# Mutating a nanobody against tubulin-specific chaperone A

The target is tubulin-specific chaperone A from Paramecium: MAEAPLEKKIKVLMAASKRIQKEYLAYKNEIQLFENAIQGIEDNEENALKLKKQNELLVESKSMLPNTFQRLEEINQKLIDQVVELGMMNEELTEQAQQCIDQTQLFLNQINPAMI

The starting nanobody, numbered sequentially like the target: QVQLVESGGGSVQAGGSLRLSCAASGNTLSDYTIGWFRQAPGKEREGVAALLPSYGKAYYADSVKGRFTVSLDNAKNTVYLQMNSLKPEDTALYYCAAGSAYFVGFTSKTSRYDYWGQGTQVTVSA

Every structure and outcome here is a computed prediction, and none has been measured.

## G105K/S108G

G105K/S108G, in the nanobody's CDR3 loop, underperforms the starting design in silico. It replaces a flexible glycine with a long, positive side chain and strips a serine down to glycine. Neither design settles reliably on the target, so there are no contacts to explain the difference.

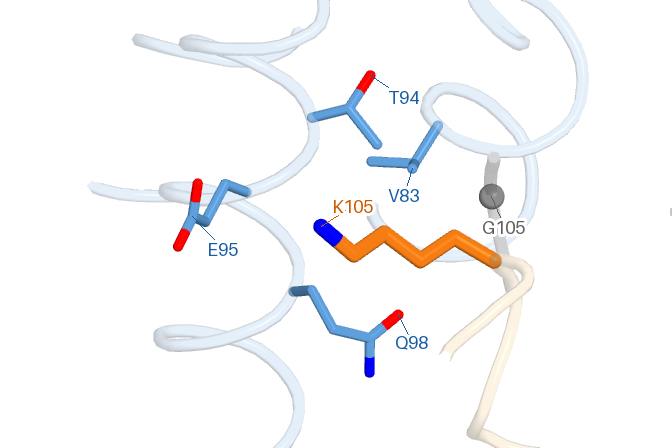
G105K near target V83, T94, E95 and Q98, with the old side chain in gray, the new one in orange and target residues in blue. Throughout, dashed lines are the polar contacts of just the one model drawn; a bond that most other predictions lack is treated as absent in the text.

## V104L

Predicted binding is weaker with V104L, which lengthens a hydrophobic CDR3 side chain. The nanobody's placement is still uncertain, and the starting design remains the parent.

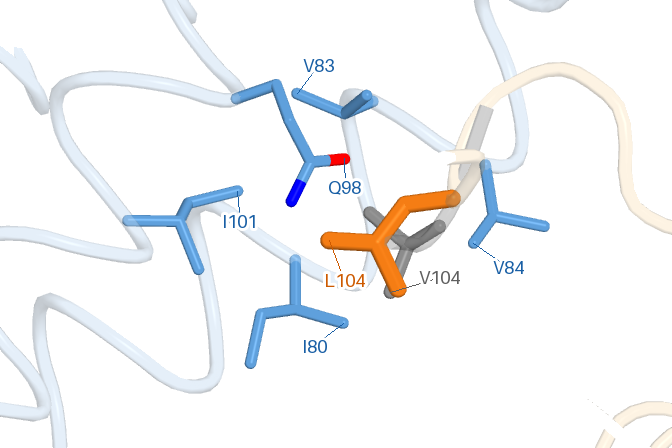
V104L near target I80, V83, V84, Q98 and I101.

## A101K/S108L

A101K/S108L outperforms the parent in silico by a wide margin, and the nanobody now takes up a defined position on the target. Yet neither new CDR3 residue makes a consistent contact. They may favor a loop shape that presents its other residues well, though their effects can't be separated. This mutant becomes the parent.

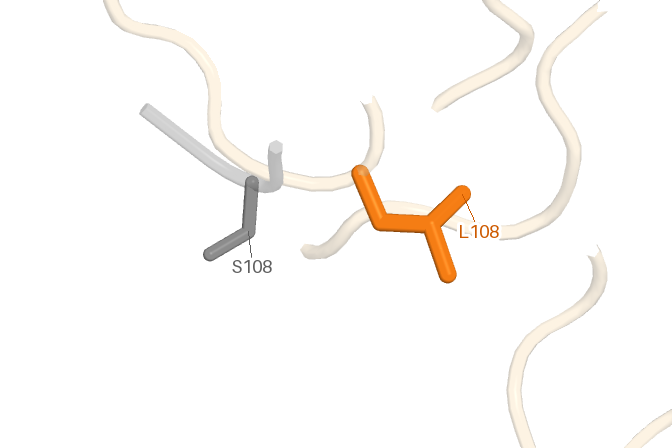
S108L with the two binders superimposed and no target residue near enough to draw.

## G105A/F106W

G105A/F106W is expected to hurt badly. In the parent, the backbone of CDR3's G105 hydrogen-bonds to target Q98, while F106 lies against target M88, N90, E91 and T94. The alanine loses that bond, the tryptophan keeps only M88, and L52 in CDR2 comes away from target V84. Added bulk at either position may stop the loop from sitting close.

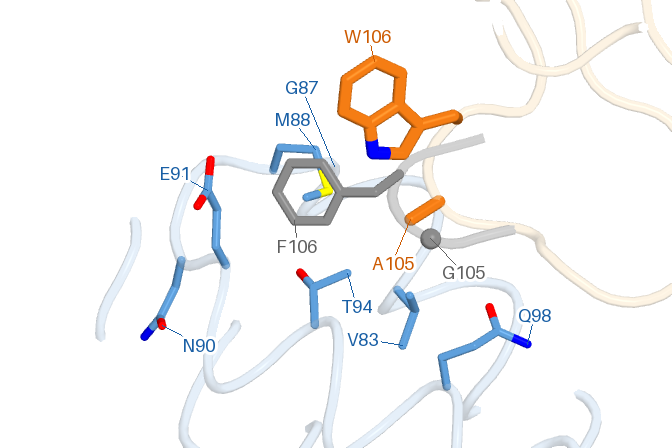
G105A/F106W among target V83, G87, M88, N90, E91, T94 and Q98.

## Y102F/F103L

The CDR3 mutant Y102F/F103L underperforms in silico. Phenylalanine keeps the tyrosine's packing against target I80 and Q105 and its backbone hydrogen bond to Q98. Next door, F103 rested on target Q98, which leucine only grazes. The cost could come from that lighter contact or from the missing tyrosine hydroxyl.

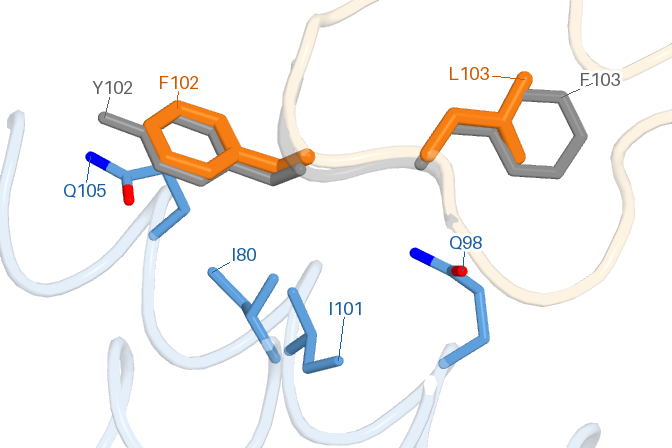
Y102F/F103L beside target I80, Q98, I101 and Q105.

## F106L

F106L strengthens predicted binding. The nanobody's side chain gives up target M88 and N90, stays against E91 and T94, and reaches E95. A compact leucine may fit along this helix more easily than a rigid ring, resting on the carbon portions of its polar side chains. The mutation is carried forward.

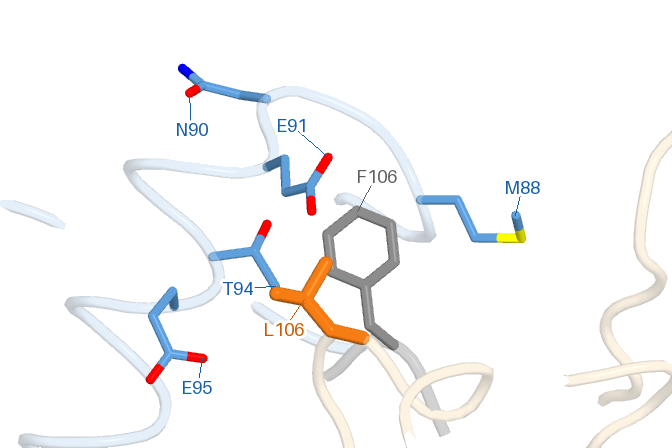
F106L with target M88, N90, E91, T94 and E95.

## Y102T/R112Y

Predicted binding is much weaker for Y102T/R112Y, which has no dependable placement on the target. Threonine removes the ring that lay against target I80 and Q105. Tyrosine replaces CDR3's R112, whose positive charge formed salt bridges with target E95 and D102. Either loss could plausibly unseat the loop.

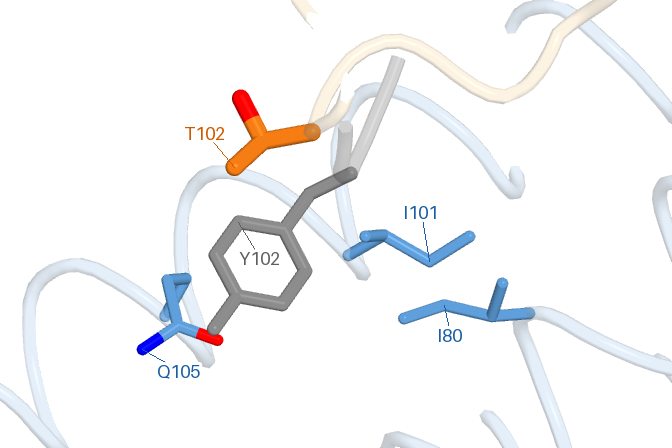
Y102T near target I80, I101 and Q105.

## Y102H/L106E

Y102H/L106E falls far short of the parent in silico, and its docking is uncertain. Histidine offers target I80 a smaller, more polar ring. Glutamate puts a negative charge where the nanobody's leucine touched target E91 and E95, so repulsion is a reasonable suspect, although the histidine may share the blame.

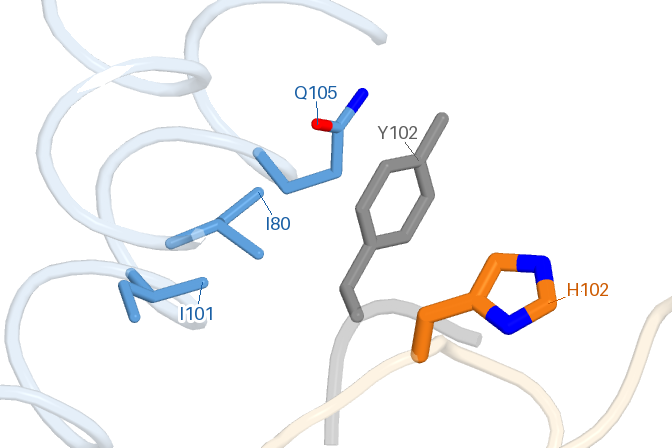
Y102H, overlaid on the parent's pose, near target I80, I101 and Q105.

## V104I

V104I is expected to hurt severely, leaving the nanobody without a well-defined binding position. The parent's V104 nestles against target I80, V83 and V84 while its backbone hydrogen-bonds to Q98. Isoleucine is also hydrophobic and branched close to the backbone, but it has an extra carbon. This patch appears to have very little room to spare.

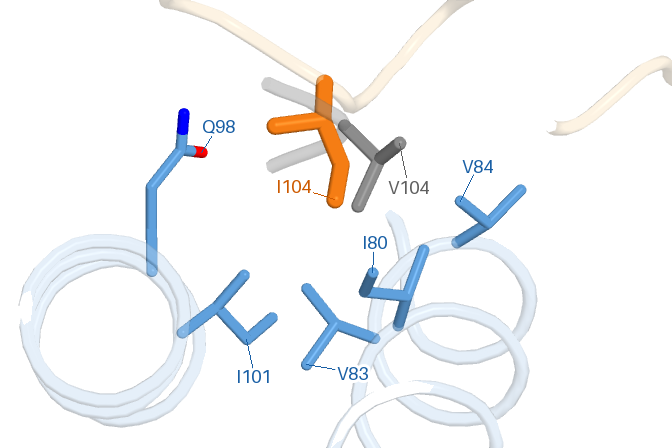
V104I among target I80, V83, V84, Q98 and I101.

## F103N/S111E

F103N/S111E, both in CDR3, outperforms the parent in silico. Asparagine only brushes target Q98, where phenylalanine packed, and position 111 makes no lasting contact before or after. The nanobody's L106 trades target E91 and T94 for Q98, and R112 loses its salt bridge to target E95. These shifts don't explain the gain, but they suggest that a ring at 103 is dispensable. Both mutations enter the parent.

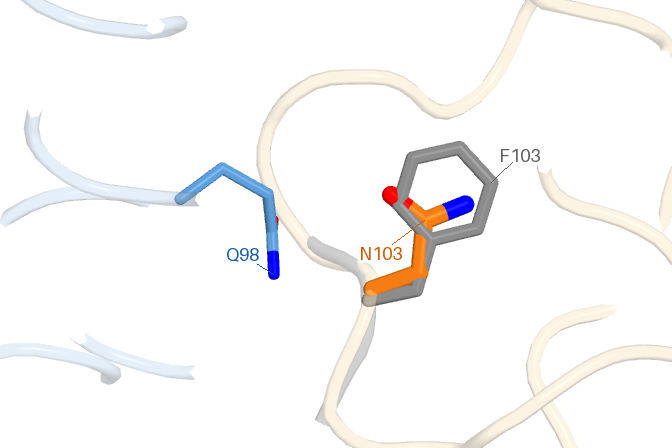
F103N next to target Q98.

## Y59N/V104N

Y59N/V104N weakens predicted binding sharply, and no reliable arrangement of the complex remains. In CDR2, Y59 had hydrogen-bonded to the backbone of target V84 and leaned on M88, a reach that asparagine probably lacks. At nanobody position 104, a polar amide would suit the hydrophobic target residues I80, V83 and V84 poorly. Either change, or both, could be responsible.

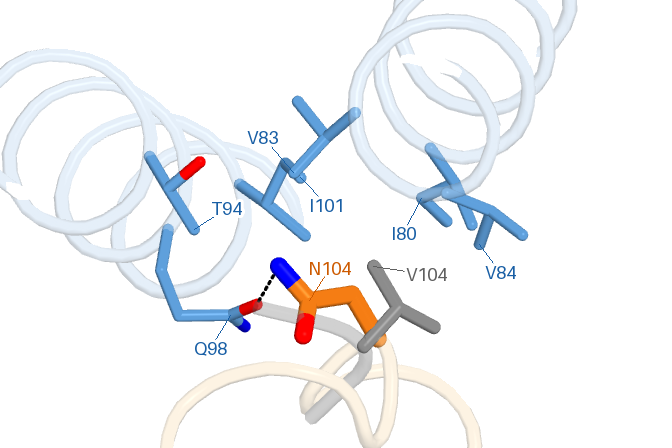
V104N among target I80, V83, V84, T94, Q98 and I101.

## Y102N/L108Y

Y102N/L108Y is expected to hurt. N102 keeps the contact with target I80 and the backbone bond to Q98, and it hydrogen-bonds to target Q105 instead of packing there. L108, which in this parent rests on target M88, becomes a tyrosine with no stable contact. In CDR2, K57 takes over Y59's bond to the target V84 backbone. The new polar contacts seem not to repay the lost packing.

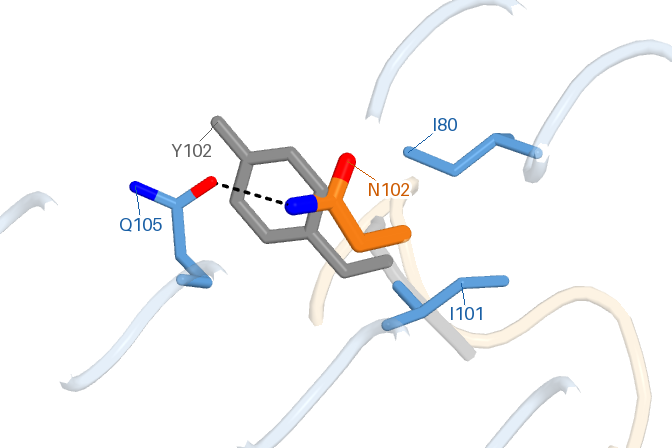
Y102N beside target I80, I101 and Q105.

## V104L/G105H

V104L/G105H underperforms heavily in silico, and the nanobody no longer docks with any certainty. Both positions are enlarged just where the parent's backbone hydrogen-bonds to target Q98. Crowding is a likely cause, since those bonds need the loop to come close to the helix.

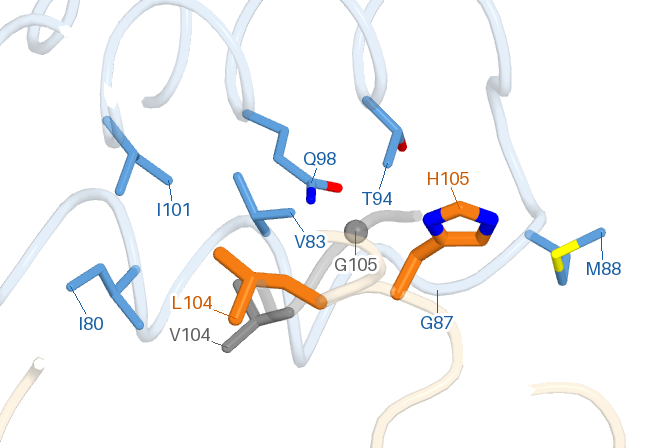
V104L/G105H among target I80, V83, G87, M88, T94, Q98 and I101.

## L52F/L106Y

With L52F/L106Y, predicted binding is weaker. F52 in CDR2 touches target V84 as leucine did. Y106 stays against target E95 and Q98 and adds hydrogen bonds to Q99 and the E95 backbone, while the nanobody's Y59 gains contact with target G87. The contacts don't account for the decline, a reminder that extra hydrogen bonds need not improve a design.

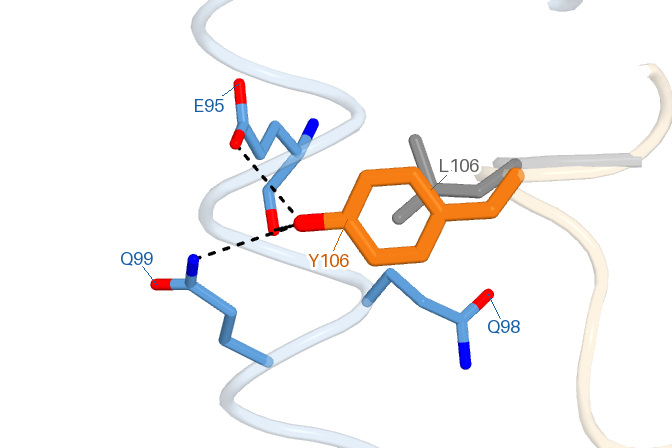
L106Y with target E95, Q98 and Q99.

## V104L

On the current parent, V104L is expected to hurt considerably. Leucine keeps target V83, V84 and the backbone bond to Q98, but loses I80. Elsewhere, the nanobody's G105 loses its bond to target Q98, Y55 its bond to D81, and Y59 its packing on M88. The longer side chain seems to prop the interface open, disturbing CDR2 as well as CDR3.

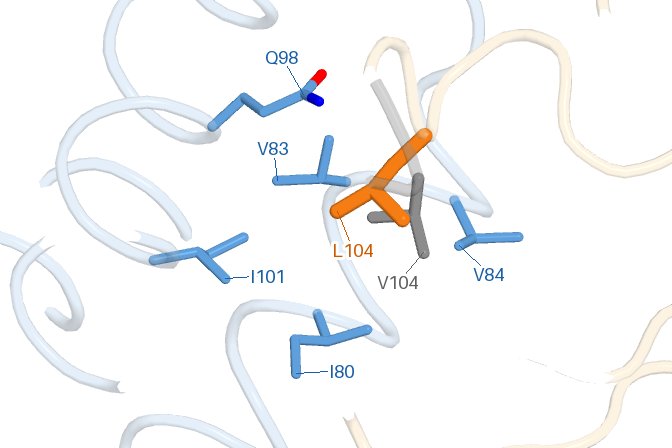
V104L among target I80, V83, V84, Q98 and I101.

## Y59I

Y59I leaves predicted binding about the same. Isoleucine still lies against target M88 but has no hydroxyl to offer the V84 backbone. The nanobody's K57 supplies that hydrogen bond instead, which may be why the change is tolerated. The parent keeps its tyrosine.

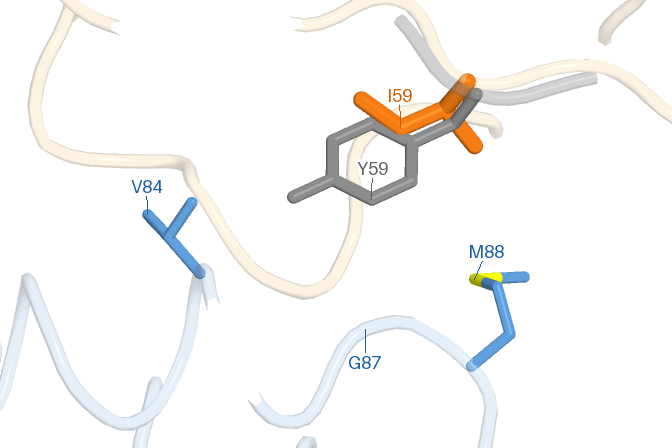
Y59I near target V84, G87 and M88.

## Y55L/L106M

Y55L/L106M underperforms the parent in silico. CDR2's Y55 had hydrogen-bonded to target Q77 and D81 and packed against D81 and V84. Leucine just skims V84, and the nanobody's L52 loses hold of that residue too. M106 preserves the contacts with target E95 and Q98, so the lost tyrosine is the likelier cause, though it was not changed alone.

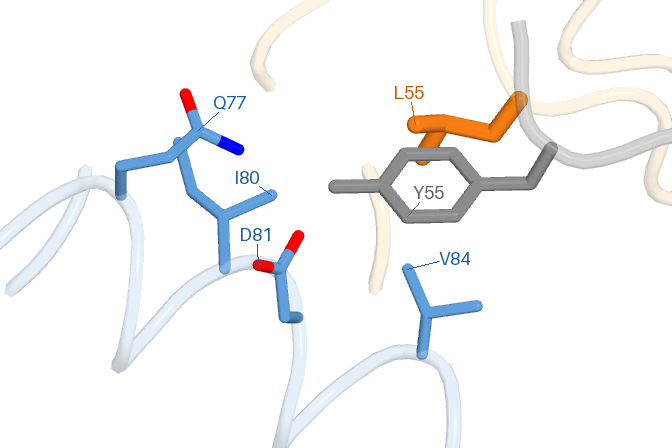
Y55L beside target Q77, I80, D81 and V84.

## What the target wants from a binder

The best design carries A101K/F103N/F106L/S108L/S111E. It has a confidently modelled interface and far stronger predicted binding than the start.

Its sequence is: QVQLVESGGGSVQAGGSLRLSCAASGNTLSDYTIGWFRQAPGKEREGVAALLPSYGKAYYADSVKGRFTVSLDNAKNTVYLQMNSLKPEDTALYYCAAGSKYNVGLTLKTERYDYWGQGTQVTVSA

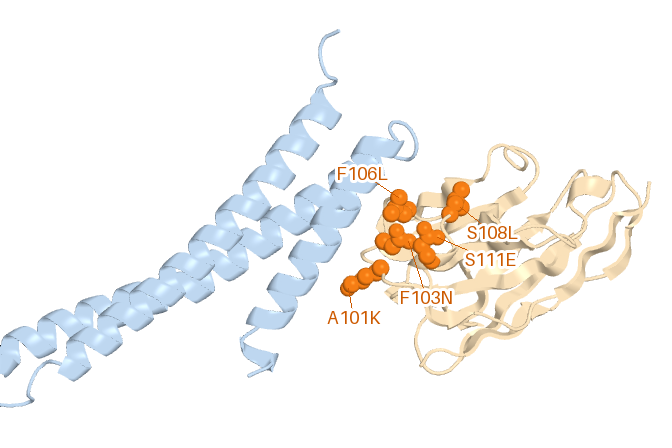
The final complex, with the target in pale blue, the nanobody in pale orange and the side chains that differ from the start as orange spheres.

The predictions favor a close-fitting CDR3, with valine at 104 against the target's hydrophobic I80, V83 and V84. The backbones of nanobody Y102, V104 and G105 all hydrogen-bond to target Q98. Tyrosine at 102, packed against target I80 and Q105, and glycine at 105 look worth keeping, although their replacements always came with other mutations. Leucine is preferred to phenylalanine at 106, where it lies along target E95 and Q98.

Around that core, the modelled interface pairs positive side chains with target acids: nanobody K109 with E91, and R112 with D102. L108 and Y59 cover target M88, and isoleucine serves about as well at 59. In CDR2, L52 and Y55 rest on target V84, with the tyrosine also hydrogen-bonding to Q77 and D81.

Above all, the predictions argue against enlarging nanobody V104, even by a single carbon. More tentatively, they disfavor a side chain at 105, a negative charge or bulky ring at 106, and the loss of Y55 or R112.